Client: The target is UPF0235 protein A2X36_14410, from unclassified Elusimicrobiota: MTGVPPRIEAAVFLKLRVHPGSKKDSIAKTGPDRYEISVRAPAENGRANAACLDLLGRELGVPPRSIRLIKGGKSPSKIVEVLQR

The starting nanobody, numbered sequentially along its chain, is: QVQLQESGGGSVQPGGSLTLSCAASGYTDSIFLIGWFRQAPGKENEGVAAIITFTGSTTYADSVKGRFTISRDNAKDTVYLRMNSLKPEDTAIYYCASMSADDDDVNEYNYWGQGTQVTVSS

Computed backbone of the complex, before any changes:
């Protein structure tokens, strides 16, 4: 078996650690595929998730619609897909 | 921590069908992506199909679109590759592989099966 497989379709996955209800919005890259994100928005009704994707989109220079939550909707540990062309 | 086992390979004539299975065991809760890959003799490894386990979203290589279908059993940690209208060019060893949220690099297929041979010839 060979090592790194060729692309099927481009996708980049990021692991996020999210802290809702924080005093300030902040984002820090903590590893090659990892970000730690604090948002003022509360965890309720997906508000922290939406704020997190907005902040991450600004950090990455992509529109928020290019970022899709694929795991951890109600968890502080999340996986997102960043859609690329 | 994750073990993958392929099954369902074999020999068929052109135009035939096969379904491959990929059974996952071990710490499977963190798997978020399972993919099928193939390698023909003297060729590079090629991605065939992938499924995101929590959304059901699928991706296919252009060479297999319309002929192959990847699916997942909701009740089991098993992913299937249904292969229809098989051609000699589909002859390869097929591997399943997975990505897990628990791994340091969430953009690498860190767990691979041992492979199952598919041969399409008359």
């Amino acid at each position: 078996m060979t090592g790194v497989p060729p692309r099927i379709e481009a996708a980049v996955f990021l692991k996020l650690r999210v802290h809702p209800g924080s005093k300030k919005d902040s984002i820090a890259k903590t590893g090659p595929d990892r970000y730690e994100i604090s948002v003022r928005a509360p965890a309720e009704n997906g508000r922290a998730n939406a704020a997190c994707l907005d902040l991450l989109g600004r950090e990455l220079g992509v529109p928020p619609r290019s970022i899709r939550l694929i795991k951890g909707g109600k968890s502080p540990s999340k996986i997102v897909e960043v859609l690329q062309r | 921590q994750v073990q993958l086992q392929e099954s369902g390979g074999g020999s068929v004539q052109p135009g035939g069908s096969l379904t491959l299975s990929c059974a996952a065991s071990g710490y499977t809760d963190s798997i978020f992506l399972i993919g099928w890959f193939r390698q023909a003799p003297g060729k590079e490894n090629e991605g065939v199909a992938a499924i995101i386990t929590f959304t059901g979203s699928t991706t296919y290589a252009d060479s297999v679109k319309g002929r192959f279908t990847i699916s997942r059993d909701n009740a089991k940690d098993t992913v299937y590759l249904r292969m229809n209208s098989l051609k000699p060019e589909d002859t390869a060893i097929y591997y399943c592989a997975s990505m897990s949220a628990d791994d340091d690099d969430v953009n690498e297929y860190n767990y691979w099966g041992q492979g199952t041979q598919v041969t399409v010839s008359s």

Consultant: Every structure and effect here is a computed prediction, with no laboratory measurement behind it.

Client: What does D29E/F54M do to the nanobody?

Consultant: Asp29 in CDR1 grazes target Lys71, and Phe54 in CDR2 rests against it. The mutant is predicted to diminish binding, so the starting design remains the reference. No reliable pose emerges to explain why.

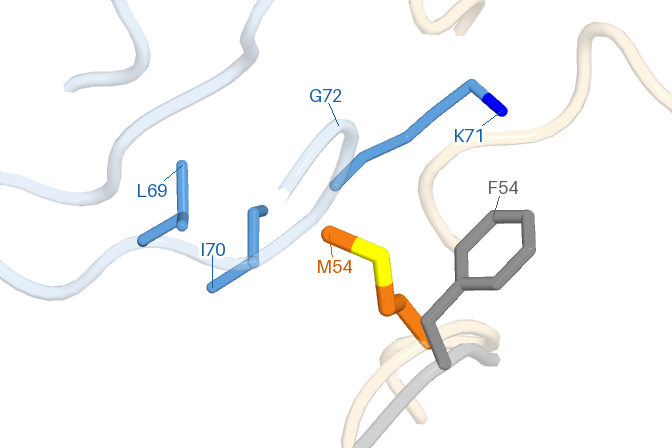
F54M is overlaid on the earlier pose near target Ile70 and Lys71, with the old side chain gray, the new one orange and target residues blue. Here and below, any dashes link polar atoms that lie close in one sampled model; some don't hold up in repeat predictions, and the text doesn't count them.

Client: How about S57F/V106Q?

Consultant: Ser57 in CDR2 hydrogen-bonds to target Arg68, while Val106 in CDR3 lies against target Phe13, Leu14 and Asp33. This pair ranks far lower, and its placement is uncertain. Polar glutamine may suit the Phe13 surface poorly, but either swap could be responsible.

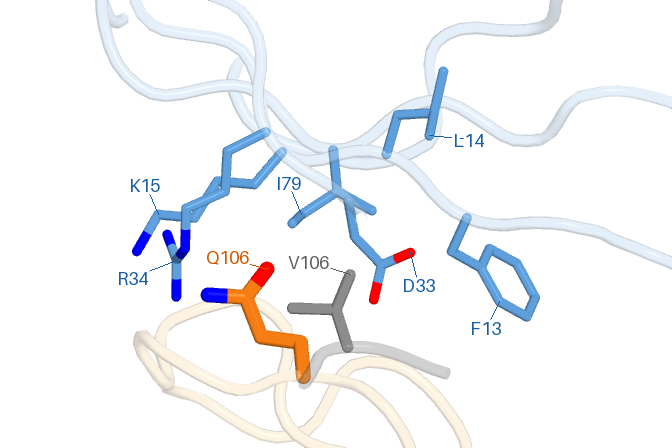
V106Q is overlaid on the earlier pose beside target Phe13, Leu14 and Asp33.

Client: What happens with I52R/S57R?

Consultant: Ile52 in CDR2 touches target Ile70, and Ser57 has its bond to target Arg68. The mutant is predicted to improve binding and becomes the reference. Arg52 keeps the Ile70 contact, and both arginines form salt bridges with target Glu81. That attraction probably outweighs the cost of placing Arg57 against the similarly charged target Arg68.

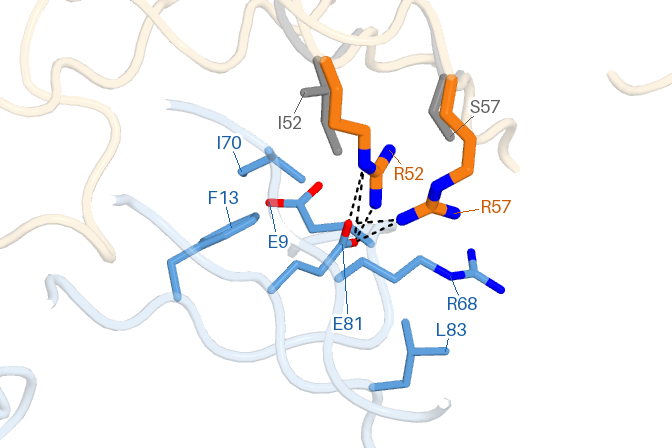
I52R/S57R is shown with target Arg68, Ile70 and Glu81.

Client: And D29E/D104N on that background?

Consultant: Asp29 lightly touches target Lys71, and the backbone of Asp104 in CDR3 hydrogen-bonds to target Arg34. These swaps are expected to hurt badly. Glu29 gains nothing, while Asn104 loses the bond and only skims target Lys15 and Arg34. Removing a negative charge near these basic residues may contribute.

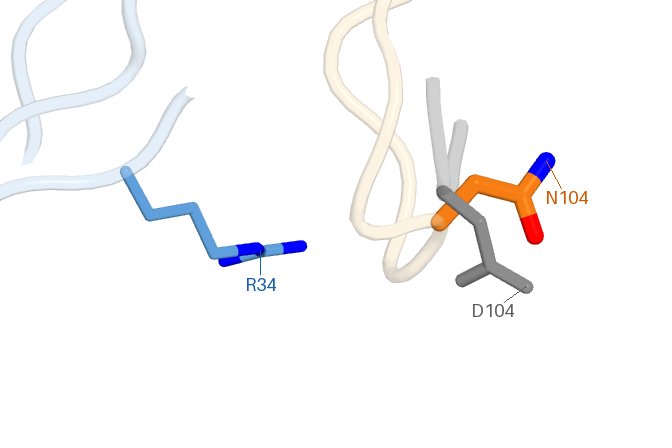
D104N is shown beside target Arg34.

Client: What about A50H/R57I?

Consultant: Ala50 in CDR2 brushes target Ile8 and Glu9, and Arg57 contacts target Arg68 and Glu81. By the model, this mutant is far less likely to bind. His50 settles against Ile8, and Ile57 still touches Arg68 but cannot pair with Glu81. Losing that salt bridge without enough compensation may be costly, or histidine may be too bulky.

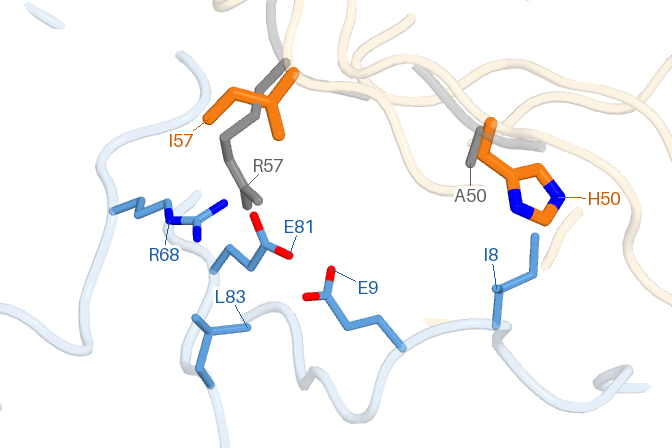
A50H/R57I is shown with target Ile8, Glu9, Arg68 and Glu81.

Client: How does F32W/V106N fare?

Consultant: Phe32 in CDR1 nestles among target Phe13, Ile70, Lys71 and Ile79. Val106 touches target Phe13 and Asp33, with a backbone hydrogen bond to the latter. The mutant ranks far below the reference and has no dependable pose. Tryptophan might crowd the hydrophobic patch, or asparagine might be too polar for its edge.

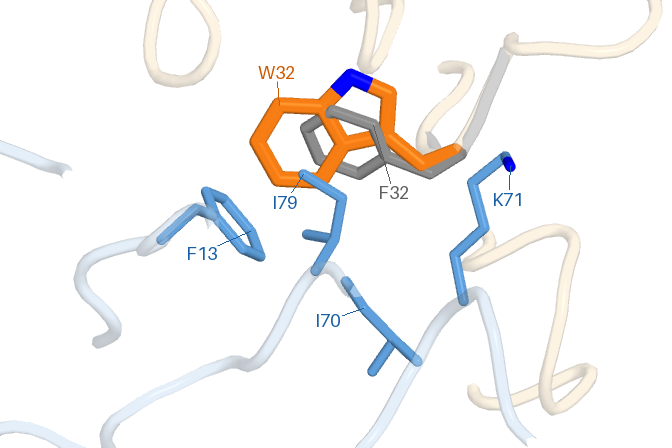
F32W is overlaid on the earlier pose among target Phe13, Ile70, Lys71 and Ile79.

Client: What of N107W/E108L, in CDR3?

Consultant: Asn107 lies against target Phe13 and hydrogen-bonds to its backbone and to target Arg7. Glu108 hardly reaches target Val4. The pair is predicted to impair binding severely, leaving the geometry unresolved. Tryptophan cannot reproduce the bonding of asparagine's compact amide, which is one plausible cause.

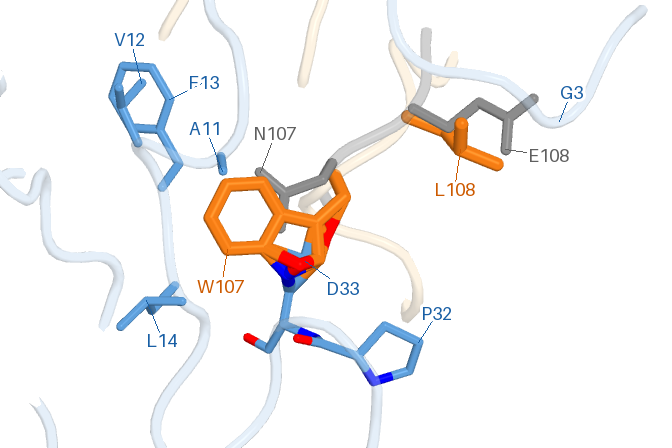
N107W/E108L is shown near target Val12, Phe13 and Leu14.

Client: And the prolines of A101P/V106P?

Consultant: Ala101 in CDR3 touches target Lys71 and Ile79, and its backbone hydrogen-bonds to target Lys15. Val106 sits against target Phe13 and Asp33. This mutant is expected to hurt greatly, and no trustworthy pose results. Proline restricts the backbone and lacks an amide hydrogen, which could matter at 101, though the swaps are not separated.

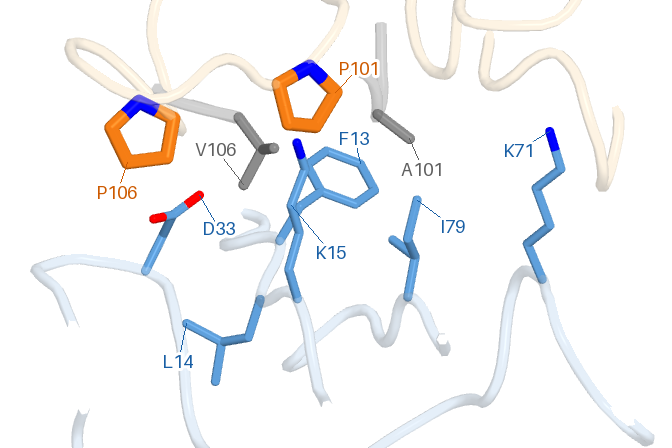
A101P/V106P is shown with target Phe13, Lys15, Asp33 and Ile79.

Client: What does T59R/D103H do?

Consultant: Thr59 in CDR2 rests on target Ile8, and the backbone of Asp103 in CDR3 bonds to target Arg34. The mutant ranks lower. Arg59 hydrogen-bonds to the Ile8 backbone, but His103 only grazes Arg34. Elsewhere, salt bridges appear while the binder's Leu33 leaves target Phe13 and other hydrogen bonds break, so the contacts give no clear explanation.

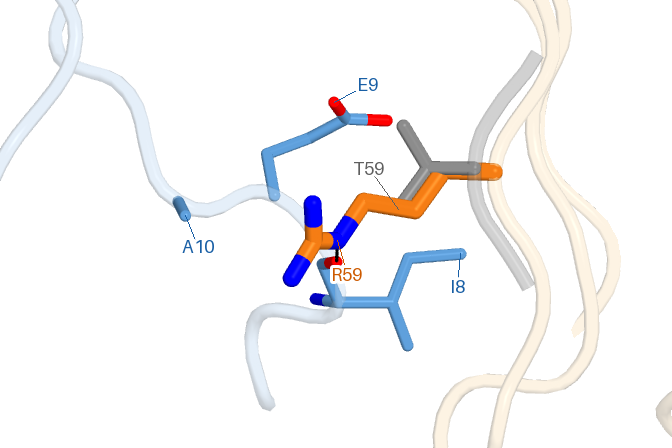
T59R is shown beside target Ile8, Glu9 and Ala10.

Client: How about F54E/M99K/V106P?

Consultant: Phe54 leans on target Lys71, Met99 in CDR3 on target Arg7 and Phe13, and Val106 on target Phe13 and Asp33. Together the swaps are predicted to boost binding, and all three enter the reference.

Glu54 stays against Lys71 and hydrogen-bonds to the backbone of target Gly72 and Gly73. Lys99 keeps Phe13 and adds a salt bridge with target Glu9, while Pro106 touches target Phe13, Lys15 and Asp33. The gain may come from adding polar bonds while preserving packing. Proline is tolerated at 106 here, which casts suspicion on A101P in the earlier pair.

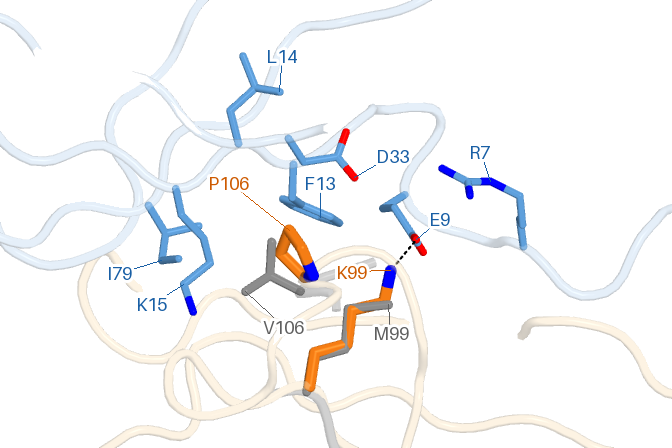
M99K/V106P is shown with target Glu9, Phe13, Lys15 and Asp33.

Client: What follows from R52H/T59W?

Consultant: Arg52 touches target Ile70 and pairs with target Glu81, while Thr59 now only brushes target Ile8 and Glu9. The model makes binding much less likely. Trp59 spreads over Ile8, Glu9 and Glu81, but His52 keeps only Ile70, and the binder's Glu54 loses its bonds to the target glycines. Extra packing apparently cannot replace those polar links.

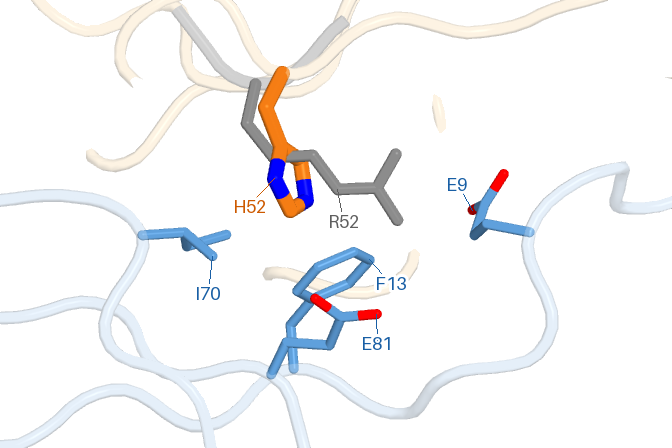
R52H is shown with target Ile70 and Glu81.

Client: And F32Y/R52L/Y109F?

Consultant: Phe32 occupies the patch around target Phe13, Arg52 pairs with target Glu81, and Tyr109 in CDR3 hydrogen-bonds to target Glu9. This mutant is predicted to diminish binding sharply. Tyr32 and Leu52 both touch target Phe13 and Ile70, but the salt bridge and the Glu9 bond vanish, as do Glu54's bonds to the target glycines. Again, the polar links seem important.

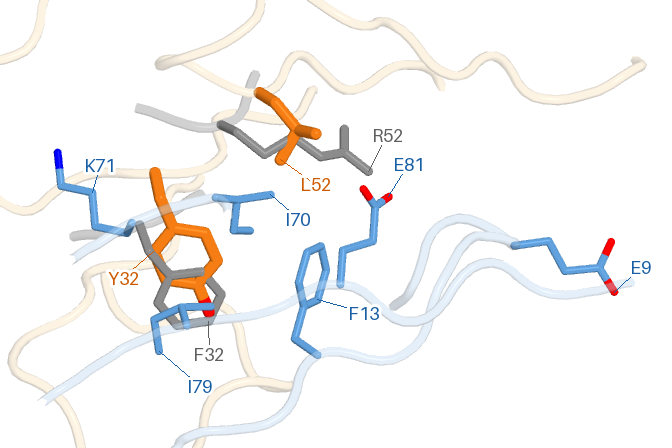
F32Y/R52L is shown with target Phe13, Ile70, Ile79 and Glu81.

Client: Where does F32I/P106A land?

Consultant: Phe32 contacts target Phe13, Ile70, Lys71 and Ile79, and Pro106 contacts target Phe13, Lys15 and Asp33. The mutant ranks far lower, with no convincing placement. Both side chains shrink, which might leave Phe13 poorly covered.

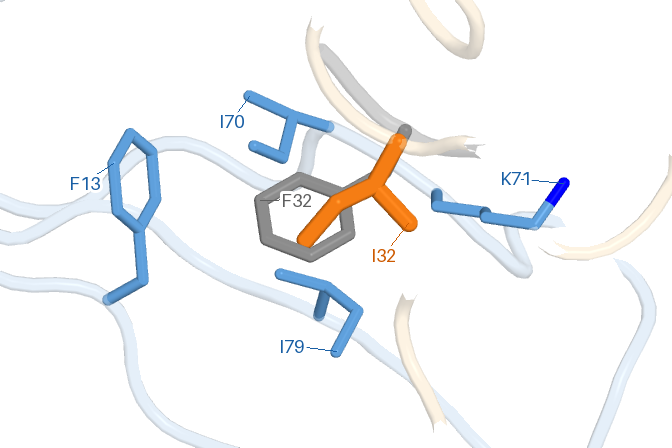
F32I is overlaid on the earlier pose among target Phe13, Ile70 and Ile79.

Client: What about T55V/T58A, in CDR2?

Consultant: Thr55 lies against target Ile70, and Thr58 has no lasting target contact. The pair is expected to help, so it joins the reference. Val55 keeps Ile70, Ala58 still has no steady partner, and Glu54 gains a salt bridge with target Lys71. Valine replaces threonine's hydroxyl with a methyl, plausibly suiting a nonpolar neighbor, although Ala58 could act indirectly.

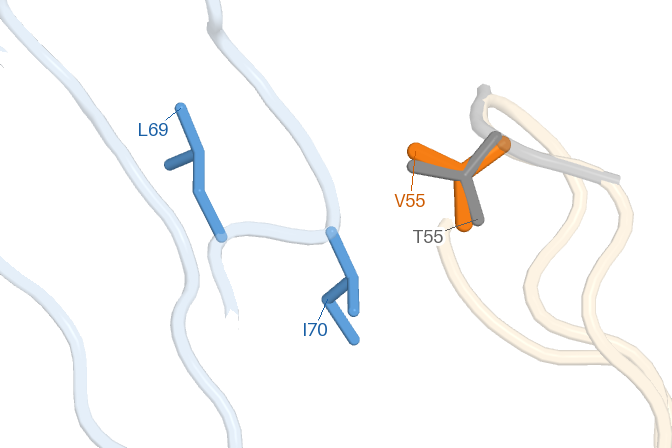
T55V is shown beside target Leu69 and Ile70.

Client: Then what does V55L/N107V do?

Consultant: Val55 touches target Ile70, and Asn107 bonds to the backbone of target Phe13. These swaps are predicted to impair binding strongly. Leu55 only skims target Leu69 and Ile70. Val107 touches target Phe13, Lys15 and Asp33, but its side chain cannot hydrogen-bond. A poorer fit at 55, the missing bond, or both may be responsible.

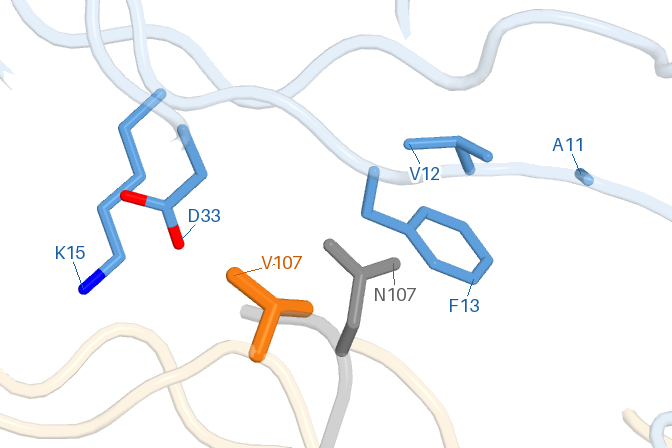
N107V is shown with target Phe13, Lys15 and Asp33.

Client: How does D29E/I31P compare?

Consultant: In CDR1, the backbone of Asp29 now bonds to target Lys71, which Ile31 just brushes. The mutant is far less likely to bind, by the model, and its pose is unclear. Proline may distort the loop, but every mutant carrying D29E has ranked lower, so that swap is also suspect.

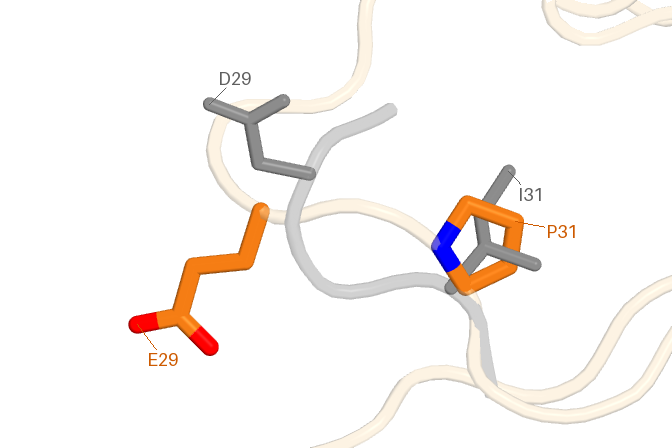
D29E/I31P is overlaid on the earlier pose, with no target residue near enough to draw.

Client: And I31F/D103M/D105E?

Consultant: Ile31 grazes target Lys71, Asp103's backbone bonds to target Lys15, and Asp105 sits near the similarly charged target Asp33. The combination is expected to hurt considerably. Phe31 and Met103 hold no steady contact, Glu105 remains near Asp33, and Glu54 loses its salt bridge with Lys71. It seems to give up attractions without relieving the repulsion.

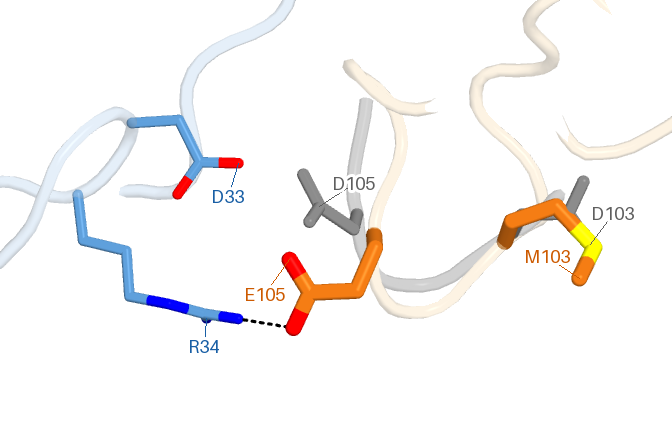
D103M/D105E is shown near target Asp33 and Arg34, with the old binder overlaid on the new pose.

Client: What happens with R57W/A101L?

Consultant: Arg57 lies against target Arg68 and pairs with target Glu81. Ala101 touches target Lys71 and Ile79, with a backbone bond to target Lys15. The mutant ranks higher and becomes the reference.

Trp57 covers target Arg68 and Ile70, giving up the salt bridge but removing its own charge repulsion. Leu101 preserves the Lys15 bond and reaches target Ser77, Lys78 and Ile79. Broader packing probably helps, though neither swap can take sole credit.

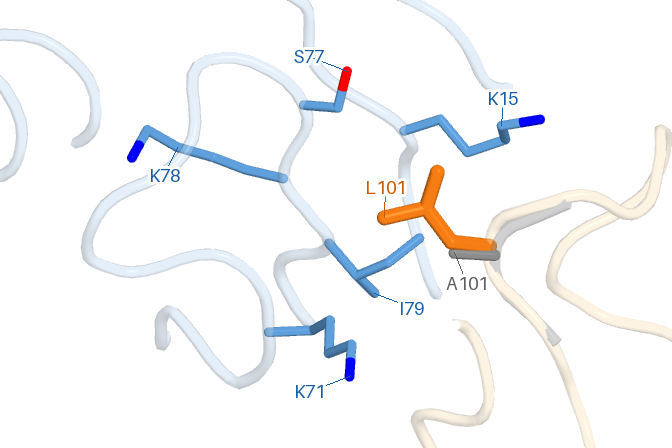
A101L is shown with target Lys15, Ser77, Lys78 and Ile79.

Client: Which design is best overall?

Consultant: The one carrying I52R/F54E/T55V/S57W/T58A/M99K/A101L/V106P, which ranks far above the start and has a confidently predicted interface: QVQLQESGGGSVQPGGSLTLSCAASGYTDSIFLIGWFRQAPGKENEGVAAIRTEVGWATYADSVKGRFTISRDNAKDTVYLRMNSLKPEDTAIYYCASKSLDDDDPNEYNYWGQGTQVTVSS

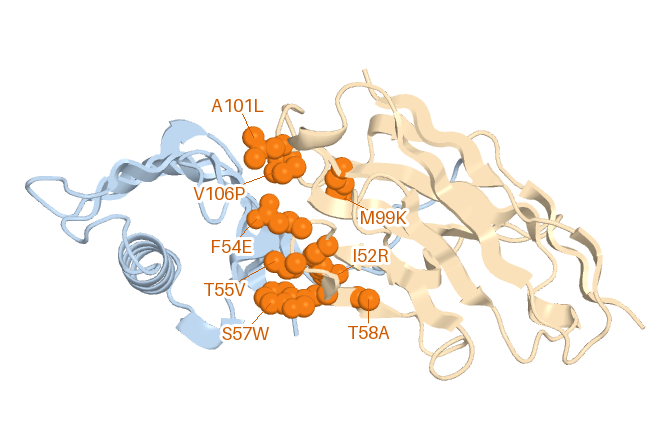
The final complex shows the target in pale blue and the binder in pale orange, with side chains that differ from the start as orange spheres.

Client: So what does this target want from a binder?

Consultant: The predictions favor nonpolar cover over the strand residues Phe13, Ile70 and Ile79 of the target. The binder supplies it with aromatic Phe32 and Trp57, compact Val55 and Pro106, and the longer Leu101.

Around that patch they favor complementary charges: Arg52 for target Glu81, Glu54 for target Lys71, Lys99 for target Glu9, and Asp104 for target Arg34. They also favor keeping the hydrogen bonds from Asn107 to the target's Phe13 backbone, from Tyr109 to target Glu9, and from the backbone at 101 and 103 to target Lys15.

They disfavor replacing Phe32, Arg52, Asp103 or Asn107, putting polar amides at 106 or proline at 31 or 101, and lengthening Asp29. Because the swaps always come in groups, each single-position preference remains an inference.